# Shaping a minibinder against a ChsH2 zinc ribbon domain

The target is a ChsH2 rubredoxin-like zinc ribbon domain-containing protein from Patulibacter, or possibly one domain of it. The site combines a face of strands with neighbouring loops, and offers hydrophobic patches flanked by arginines.

Target sequence: MSTPLRIPICDRCALALWPPRTLCPRCGGGAWREGDGSRGRAEQTTDLTGDGAPRLATVRLDAGPVVIARAPGVAAGDRVTLSLDAGALQADPDPGSHDRG

Starting binder, 93 residues: MKKFKNMTKEELIKEMEKEFKELMKEASPKQKKQLKALYRMFKRAIEETEYDGYGIERSKDKITLALGYLEEEGEGEEPQEIFIPIAEIELEQ

A model of the two together, with the target as the first chain:
Amino acid sequence: MSTPLRIPICDRCALALWPPRTLCPRCGGGAWREGDGSRGRAEQTTDLTGDGAPRLATVRLDAGPVVIARAPGVAAGDRVTLSLDAGALQADPDPGSHDRG
Amino acid sequence: MKKFKNMTKEELIKEMEKEFKELMKEASPKQKKQLKALYRMFKRAIEETEYDGYGIERSKDKITLALGYLEEEGEGEEPQEIFIPIAEIELEQ
């Protein structure tokens, strides 16, 4: 079962990042709040070799970070919803964002 | 697996490019295309995010590619190296 991506945001300097860290790499703070990481835009895609290998995409999250996710059905430029499925990131295309193609 | 804590991002990317070129020497044309695309994705991730490094593991039948970062445990403690597998490419036998 997948869940929408939630990302840590440093309470001290507001840096959002993925993957989570114990200490903020920008300011050294150890306090984090949970932010919404479930929205982003795919930038690059590539298909991997091998049977059943997933498409990958780089995704710029609205919150700031770039992540790499499994991205079936995603084209470069798509708005996507990010989820975490058994420790792996997945991006699915948003229905409304496809209006522009 | 390489990790370049004291390298600039530019130096890290240059070293990664060198290693990807070595992988491509024995790769099929299809695998070369995929390695080039993965290189561009990894470069973007290192340039734009908090990843500090990369890892490449090569066996007889596959290449595993990972992105990495240093997990700091606290002030004065030795950082832990964390690698997240991103892609696996089968080598044809």

The binder lays helix 2 across the target's strands, with its Met41 against target Gln44 to Thr46 and Leu56 to Thr58. The following loop and the binder's sheet face target Pro19 to Thr22. All structures and outcomes here are computed predictions, not experimental measurements.

Each variant is built on and compared with the working design, the best so far. Swapped residues always belong to the binder.

## Helix 2, the following loop and the sheet

The first variant changes Ala37 to Leu and Glu50 to Ile. Ala37 rests on target Thr46, while Glu50 touches target Pro25 and makes a backbone hydrogen bond to target Arg21. The pair is predicted to be harmless but no help, and is not kept. Leu37 meets the same threonine, and Ile50 keeps the backbone bond while moving against target Leu17, apparently trading like for like.

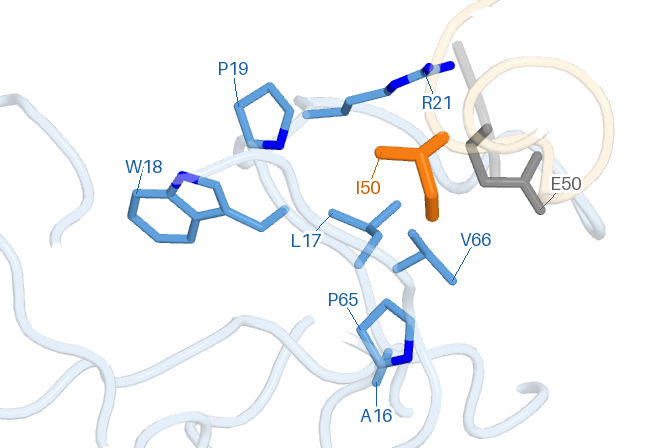
Glu50 to Ile near target Leu17, Trp18 and Arg21, with the old side chain gray, the new one orange and target residues blue. These views use one predicted model apiece and draw its polar contacts as dashes; a bond that most other predictions lack is treated as absent in the text.

Next come Arg40 to Lys and Leu70 to Lys, at positions that only graze target Gln44 and Arg21, respectively. No real change in binding is predicted, so the working design stands. Both lysines remain just as peripheral, which probably explains the indifference.

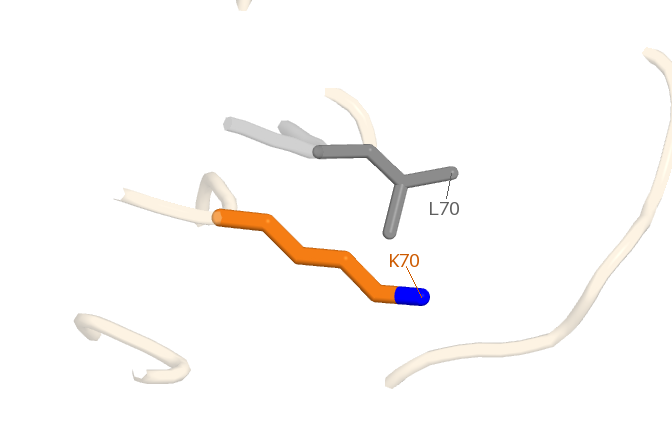
Leu70 to Lys, with no target residue near enough to draw.

Arg40 to Lys is then paired with Ile89 to Val; the isoleucine brushes target Thr49. These swaps are predicted to be neutral and are left behind. Neither new residue holds a steady contact, but there was little to lose.

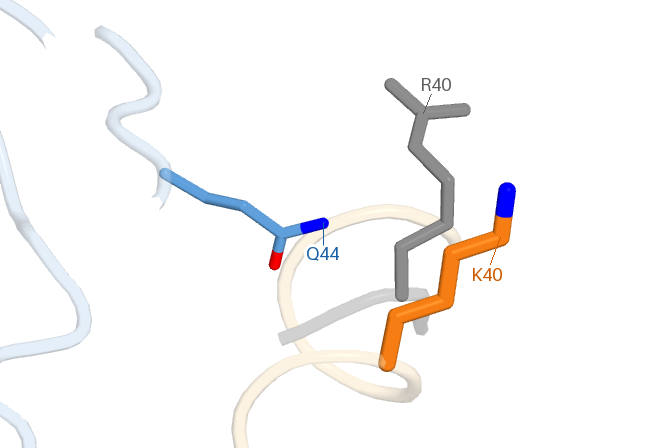
Arg40 to Lys beside target Gln44.

On strand 3, one variant changes Ala87 to His and Ile89 to Ala. Ala87 sits against target Leu48, with Ile89 at the fringe by target Thr49. The result is a predicted loss, and both are dropped. His87 still meets the leucine, but binder Glu50 and Glu71 lose hydrogen bonds to target Arg21 and Thr22. A larger, polar ring may shift the binder's seating, though the alanine could also contribute.

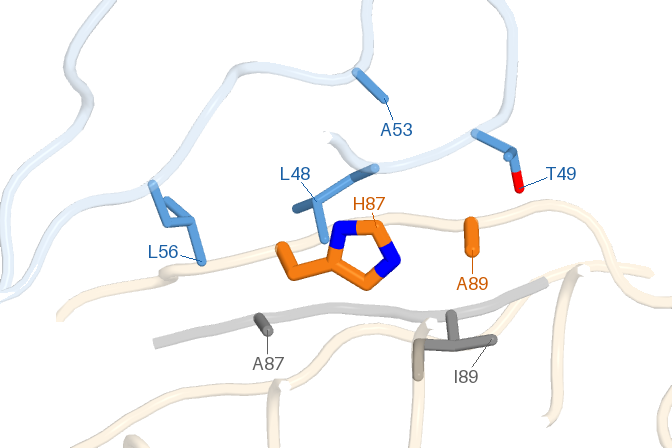
Ala87 to His and Ile89 to Ala near target Leu48, Thr49 and Leu56.

## Around the target's proline-rich loop

Gly74 to Trp alters a loop residue with no steady target contact. The swap is predicted to strengthen binding and joins the working design. The tryptophan only skims target Leu23, so contacts explain little; it may shelter that leucine or restrict a flexible loop.

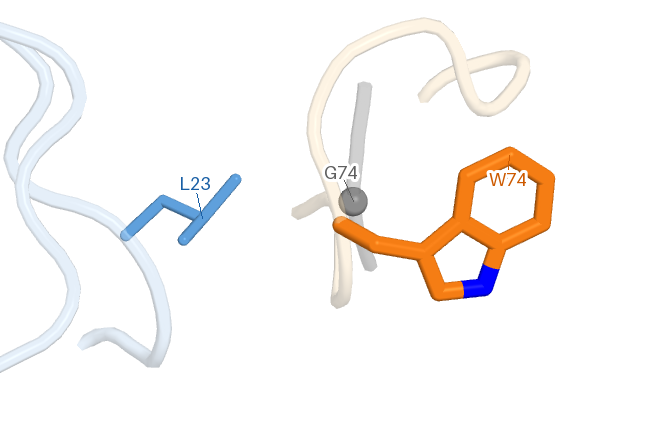
Gly74 to Trp beside target Leu23.

The next variant makes Glu50 to Gln and Glu92 to Asp. Glu50 now lies against target Leu15 and Pro25 and bonds to Arg21 through the backbone, while Glu92 is off the interface. This is a predicted gain, and both swaps are carried forward. Gln50 keeps the bond and settles against target Trp18 and Pro65, whereas Asp92 stays clear. A neutral amide may suit these nonpolar neighbours better than a charge, although the swaps are not separated.

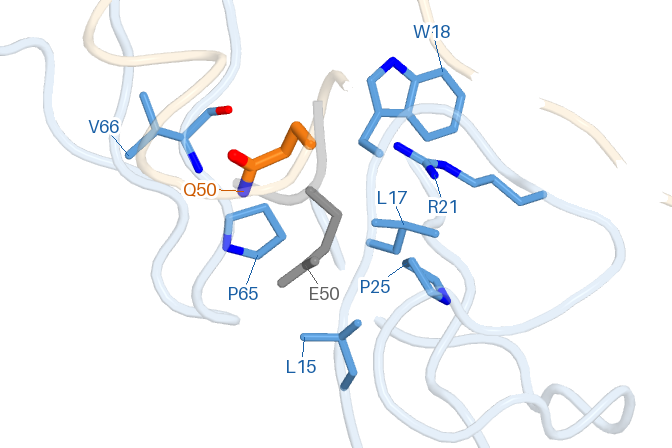
Glu50 to Gln among target Trp18, Arg21, Pro25 and Pro65.

Tyr69 to Arg arrives with Glu73 to Ser and Glu88 to Gly. The tyrosine packs against target Pro19 and Arg21; Glu73 lightly touches target Thr22 and Leu23, and Glu88 target Thr49. Together they are predicted to be very harmful and are discarded. Arg69 keeps only the proline contact, the other two make no steady contact, and binder Gln50 and Glu71 lose interactions with target Arg21. Replacing a ring with a positive charge beside that arginine is a plausible cause, but glycine may also loosen strand 3.

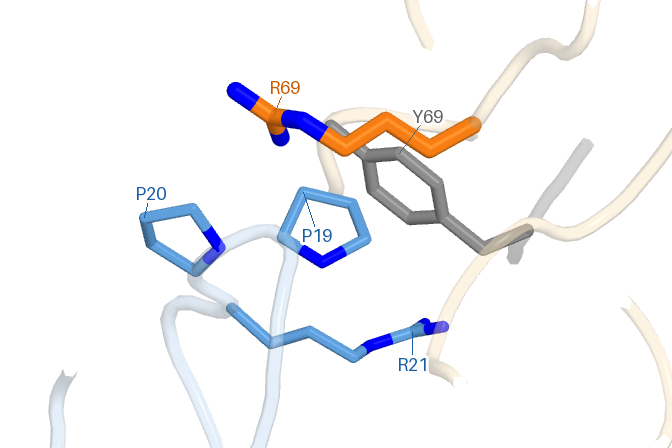
Tyr69 to Arg beside target Pro19, Pro20 and Arg21.

Another variant combines Leu38 to Trp, Tyr51 to Phe and Glu90 to Leu. Leu38 contacts target Leu48, Tyr51 covers target Pro19, and Glu90 just reaches target Thr49 and Gly50. The predicted loss is large, and none is kept. The binder can no longer be placed with confidence, so there are no new contacts to read. Crowding by the tryptophan is only a guess.

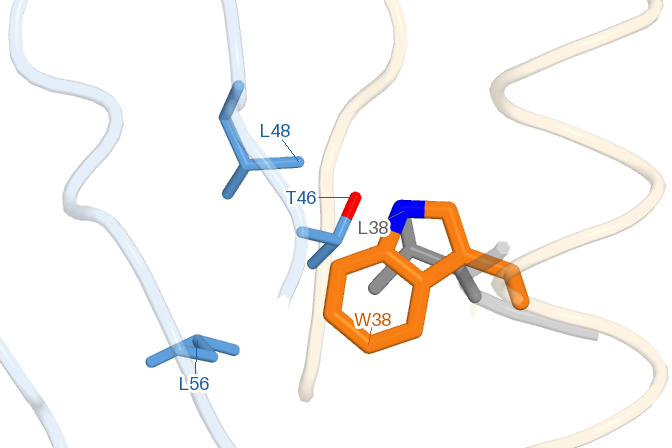
Leu38 to Trp near target Thr46, Leu48 and Leu56.

## The surroundings of target Arg21 and Arg60

Gln50 to Glu is tried with Asp52 to Glu and Phe83 to Trp. Gln50 lies against target Trp18 and Pro65, Asp52 forms a salt bridge with target Arg21, and Phe83 has no steady partner. The combination is predicted to weaken binding, so the working design stays. Glu52 retains the bridge and Trp83 stays clear, while Glu50 shifts to target Leu17 and Pro25. That fits a preference for glutamine at 50, though the longer acid at 52 may matter too.

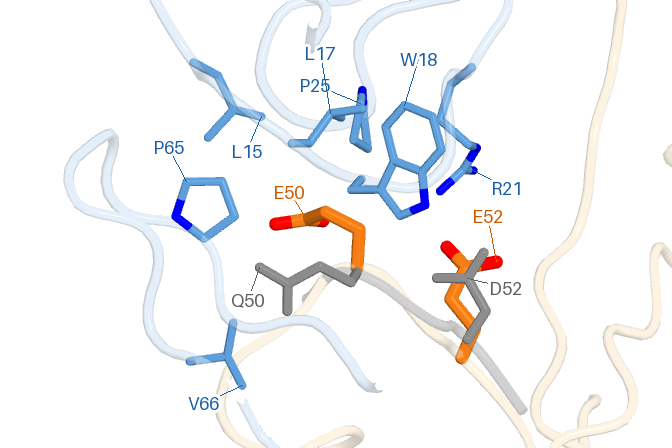
Gln50 to Glu and Asp52 to Glu, with target Leu17, Trp18, Arg21, Pro25 and Pro65.

Arg44 to Glu and Asp52 to His each change a charged residue. Arg44 pairs with target Glu43, touches Val66 and sits near the like-charged Arg60; Asp52 bridges to target Arg21. Binding is predicted to weaken sharply, and the variant is set aside. Glu44 bonds to target Gln44 and pairs with Arg60, but now faces like charge at Glu43. His52 loses steady contact altogether. Since position 44 exchanges one bridge for another, the unreplaced loss at 52 looks the likelier cause.

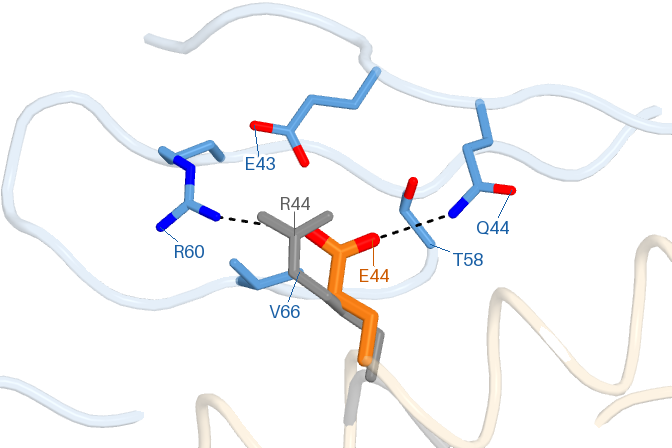
Arg44 to Glu among target Glu43, Gln44, Thr58, Arg60 and Val66.

Glu48 to Leu comes with Leu67 to His. Glu48 bridges to target Arg60 and leans on Val66, while Leu67 grazes target Ile68. A large predicted loss follows, and neither swap survives. Leu48 keeps the valine contact but cannot pair with the arginine, and His67 only brushes target Pro19. The missing bridge may be responsible, as may a polar histidine disturbing the binder's sheet.

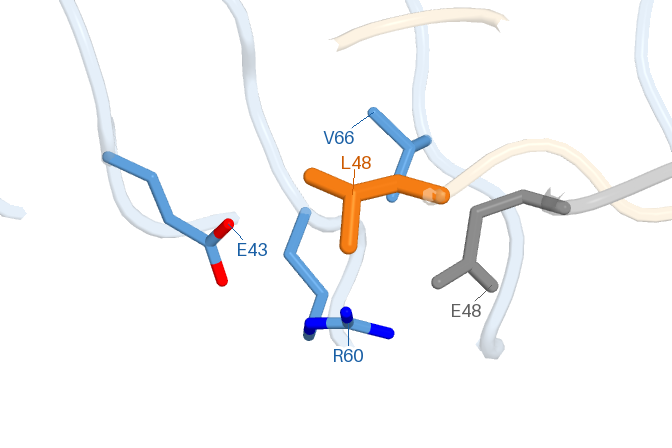
Glu48 to Leu near target Glu43, Arg60 and Val66.

Thr49 to Ser trims a binder loop residue in faint contact with target Leu17 and Arg21. It is predicted to be harmless, without benefit, and is not adopted. Serine makes the same faint contacts, suggesting the methyl group matters little, and binder Gln50 adds a hydrogen bond to the backbone of target Trp18.

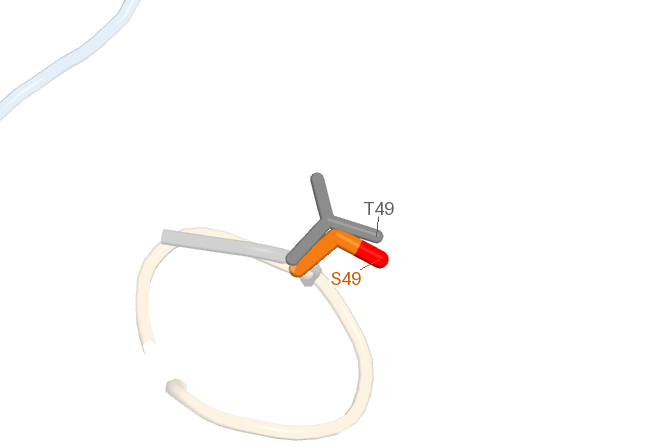
Thr49 to Ser, with no target residue close enough to show.

Asp52 to His is now combined with Trp74 to Gly, changing the partner of target Arg21 and the residue that skims target Leu23. This is predicted to be strongly harmful and is rejected. Neither replacement holds a contact, and binder Gln50 loses its backbone bond to target Arg21. Undoing the earlier tryptophan gain probably contributes, but histidine at 52 again accompanies a large loss.

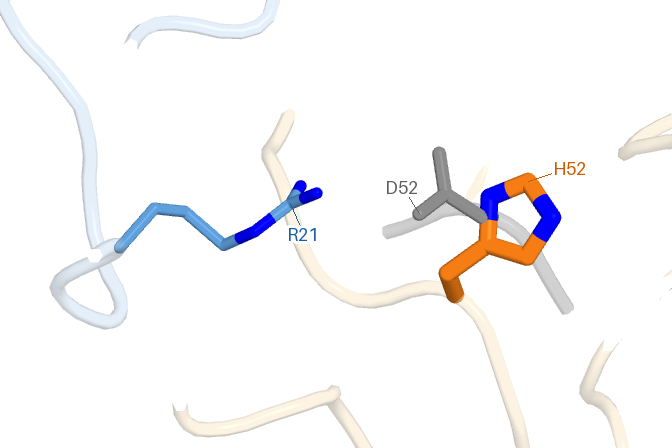
Asp52 to His beside target Arg21.

Tyr69 to Asp, on its own, replaces the ring lying against target Pro19 and Arg21. The swap is predicted to weaken binding greatly, so tyrosine stays. Asp69 touches the proline but forms no bridge with the arginine, and binder Glu71 loses its packing on target Arg21 and Thr22 and its bond to the Thr22 backbone. With arginine also faring badly here, the broad aromatic surface seems to matter more than either charge.

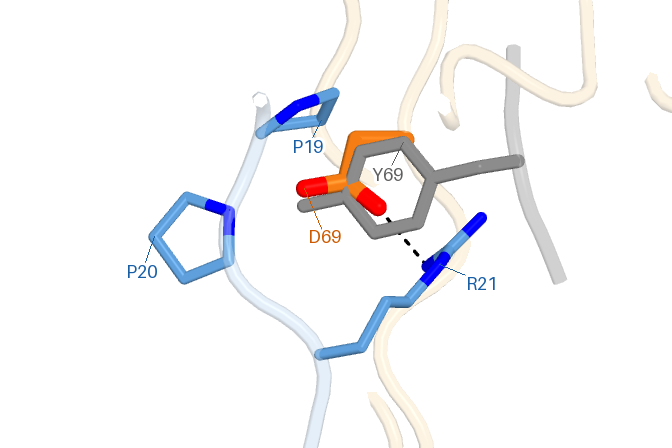
Tyr69 to Asp next to target Pro19, Pro20 and Arg21.

## The target's strand face and the adjoining loop

Ala45 to Leu is paired with Thr49 to Ser. The alanine scarcely reaches target Ile68, and the threonine brushes target Leu17 and Arg21. The pair is predicted to be helpful and enters the working design. Leu45 packs against target Val66 and Val67, binder Met41 picks up target Ile68, and Ser49 stays marginal. Since the serine alone makes no predicted difference, the leucine probably drives the gain by filling space over a hydrophobic strand.

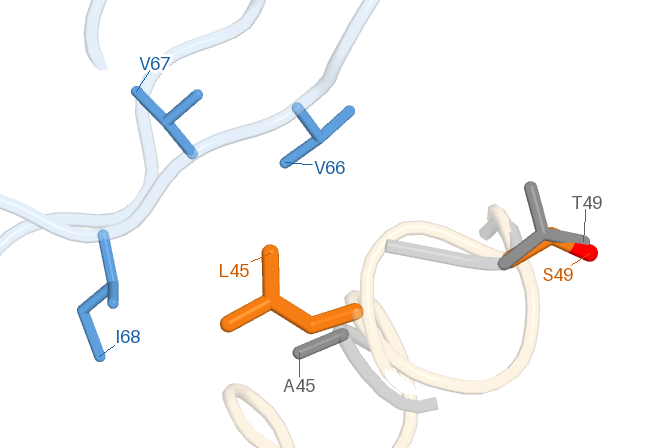
Ala45 to Leu and Thr49 to Ser, with target Val66, Val67 and Ile68.

The following variant carries Leu12 to Val, Arg44 to Glu and Glu72 to Gln. Leu12 is off the interface, Arg44 sits between target Glu43 and Arg60, and Glu72 touches target Leu23. All three are kept, as the outcome is a predicted gain. Glu44 hydrogen bonds to target Gln44 and Thr58 and packs on Thr58 and Val66, despite the nearby Glu43. Gln72 still meets the leucine, and Val12 stays clear. The new bonds may help, though no swap is isolated. Glu44's earlier poor showing came with His52 and without Leu45, so context could account for the difference.

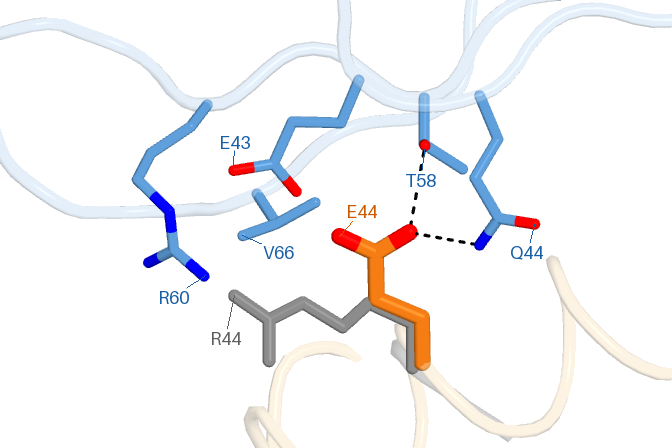
Arg44 to Glu with target Glu43, Gln44, Thr58, Arg60 and Val66 around it.

Met41 to Ile, Leu45 to Ala and Glu71 to Ile come together. Met41 spans two target strands, Leu45 covers target Thr58 and Val66 to Ile68, and Glu71 lies against target Arg21 and hydrogen bonds to Thr22. The predicted loss is severe, and the working design is unchanged. Ile41 reaches only target Thr46, Thr58 and Ile68, Ala45 keeps only Ile68, and Ile71 merely grazes Thr22. Shorter side chains probably leave the strands underpacked while the loop loses its polar partner, and the shares cannot be separated.

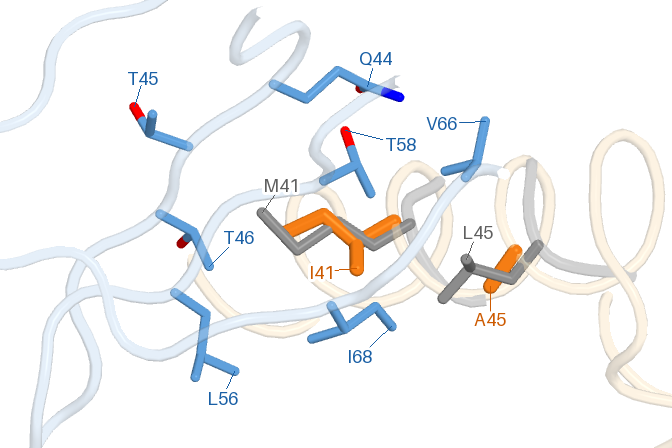
Met41 to Ile and Leu45 to Ala over target Thr46, Leu56, Thr58, Val66 and Ile68.

Asp52 to Glu is paired with Glu75 to Ile. Asp52 bridges to target Arg21, and Glu75 lightly touches target Leu23. The variant is predicted to be very harmful and is not kept. The bridge survives, but Ile75 has no steady contact, and binder Gln50 loses its hydrogen bonds to target Trp18 and Arg21 and its packing on Pro65. The extra methylene may displace the neighbouring loop, although the isoleucine could share the blame.

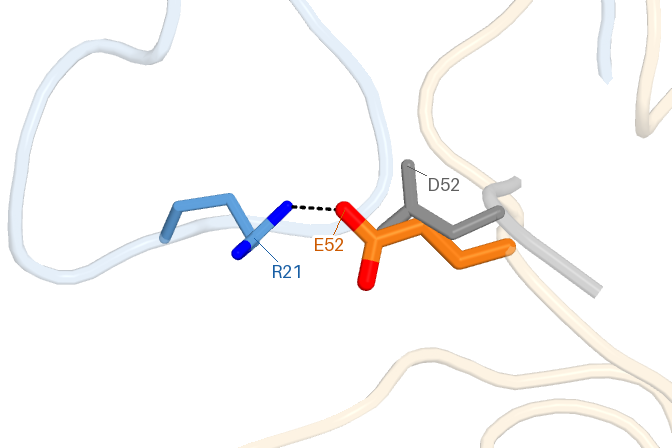
Asp52 to Glu beside target Arg21.

## The resulting interface

The best design overall carries Leu12 to Val, Arg44 to Glu, Ala45 to Leu, Thr49 to Ser, Glu50 to Gln, Glu72 to Gln, Gly74 to Trp and Glu92 to Asp. It is predicted to bind far better than the start, with a confidently modelled interface.

Final binder: MKKFKNMTKEEVIKEMEKEFKELMKEASPKQKKQLKALYRMFKELIEESQYDGYGIERSKDKITLALGYLEQEWEGEEPQEIFIPIAEIELDQ

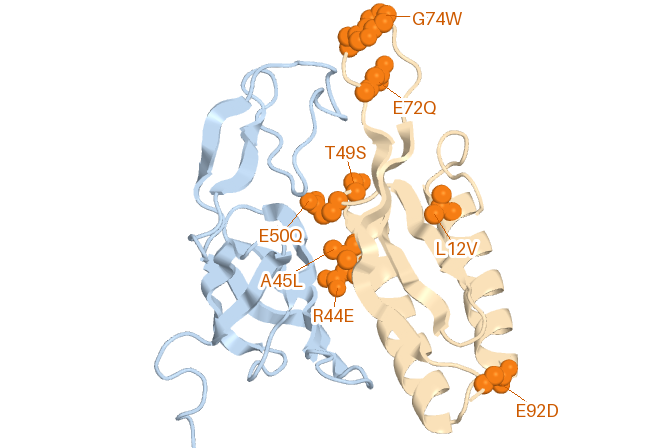
The final complex, with the target pale blue, the binder pale orange and side chains that differ from the start as orange spheres.

Over the target's strands, the predictions favor long hydrophobic side chains: binder Met41 across target Thr46 and Leu56 to Thr58, and binder Leu45 on target Val66 to Ile68. Beside them, binder Glu48 pairs with target Arg60, and binder Glu44 can hydrogen bond to target Gln44 and Thr58.

At the target's loop, they favor an aromatic binder Tyr69 on Pro19 and Arg21, a short acidic Asp52 paired with Arg21, and Glu71 bonded to Thr22. A neutral Gln50 by target Trp18 and Pro65 and a tryptophan at 74 near target Leu23 also fare well.

They disfavor a charge in place of binder Tyr69. On the evidence of combined swaps, they also disfavor lengthening or neutralizing Asp52, removing the acid at 48, shortening 41 and 45, and adding bulk at 38 or 87 against target Leu48.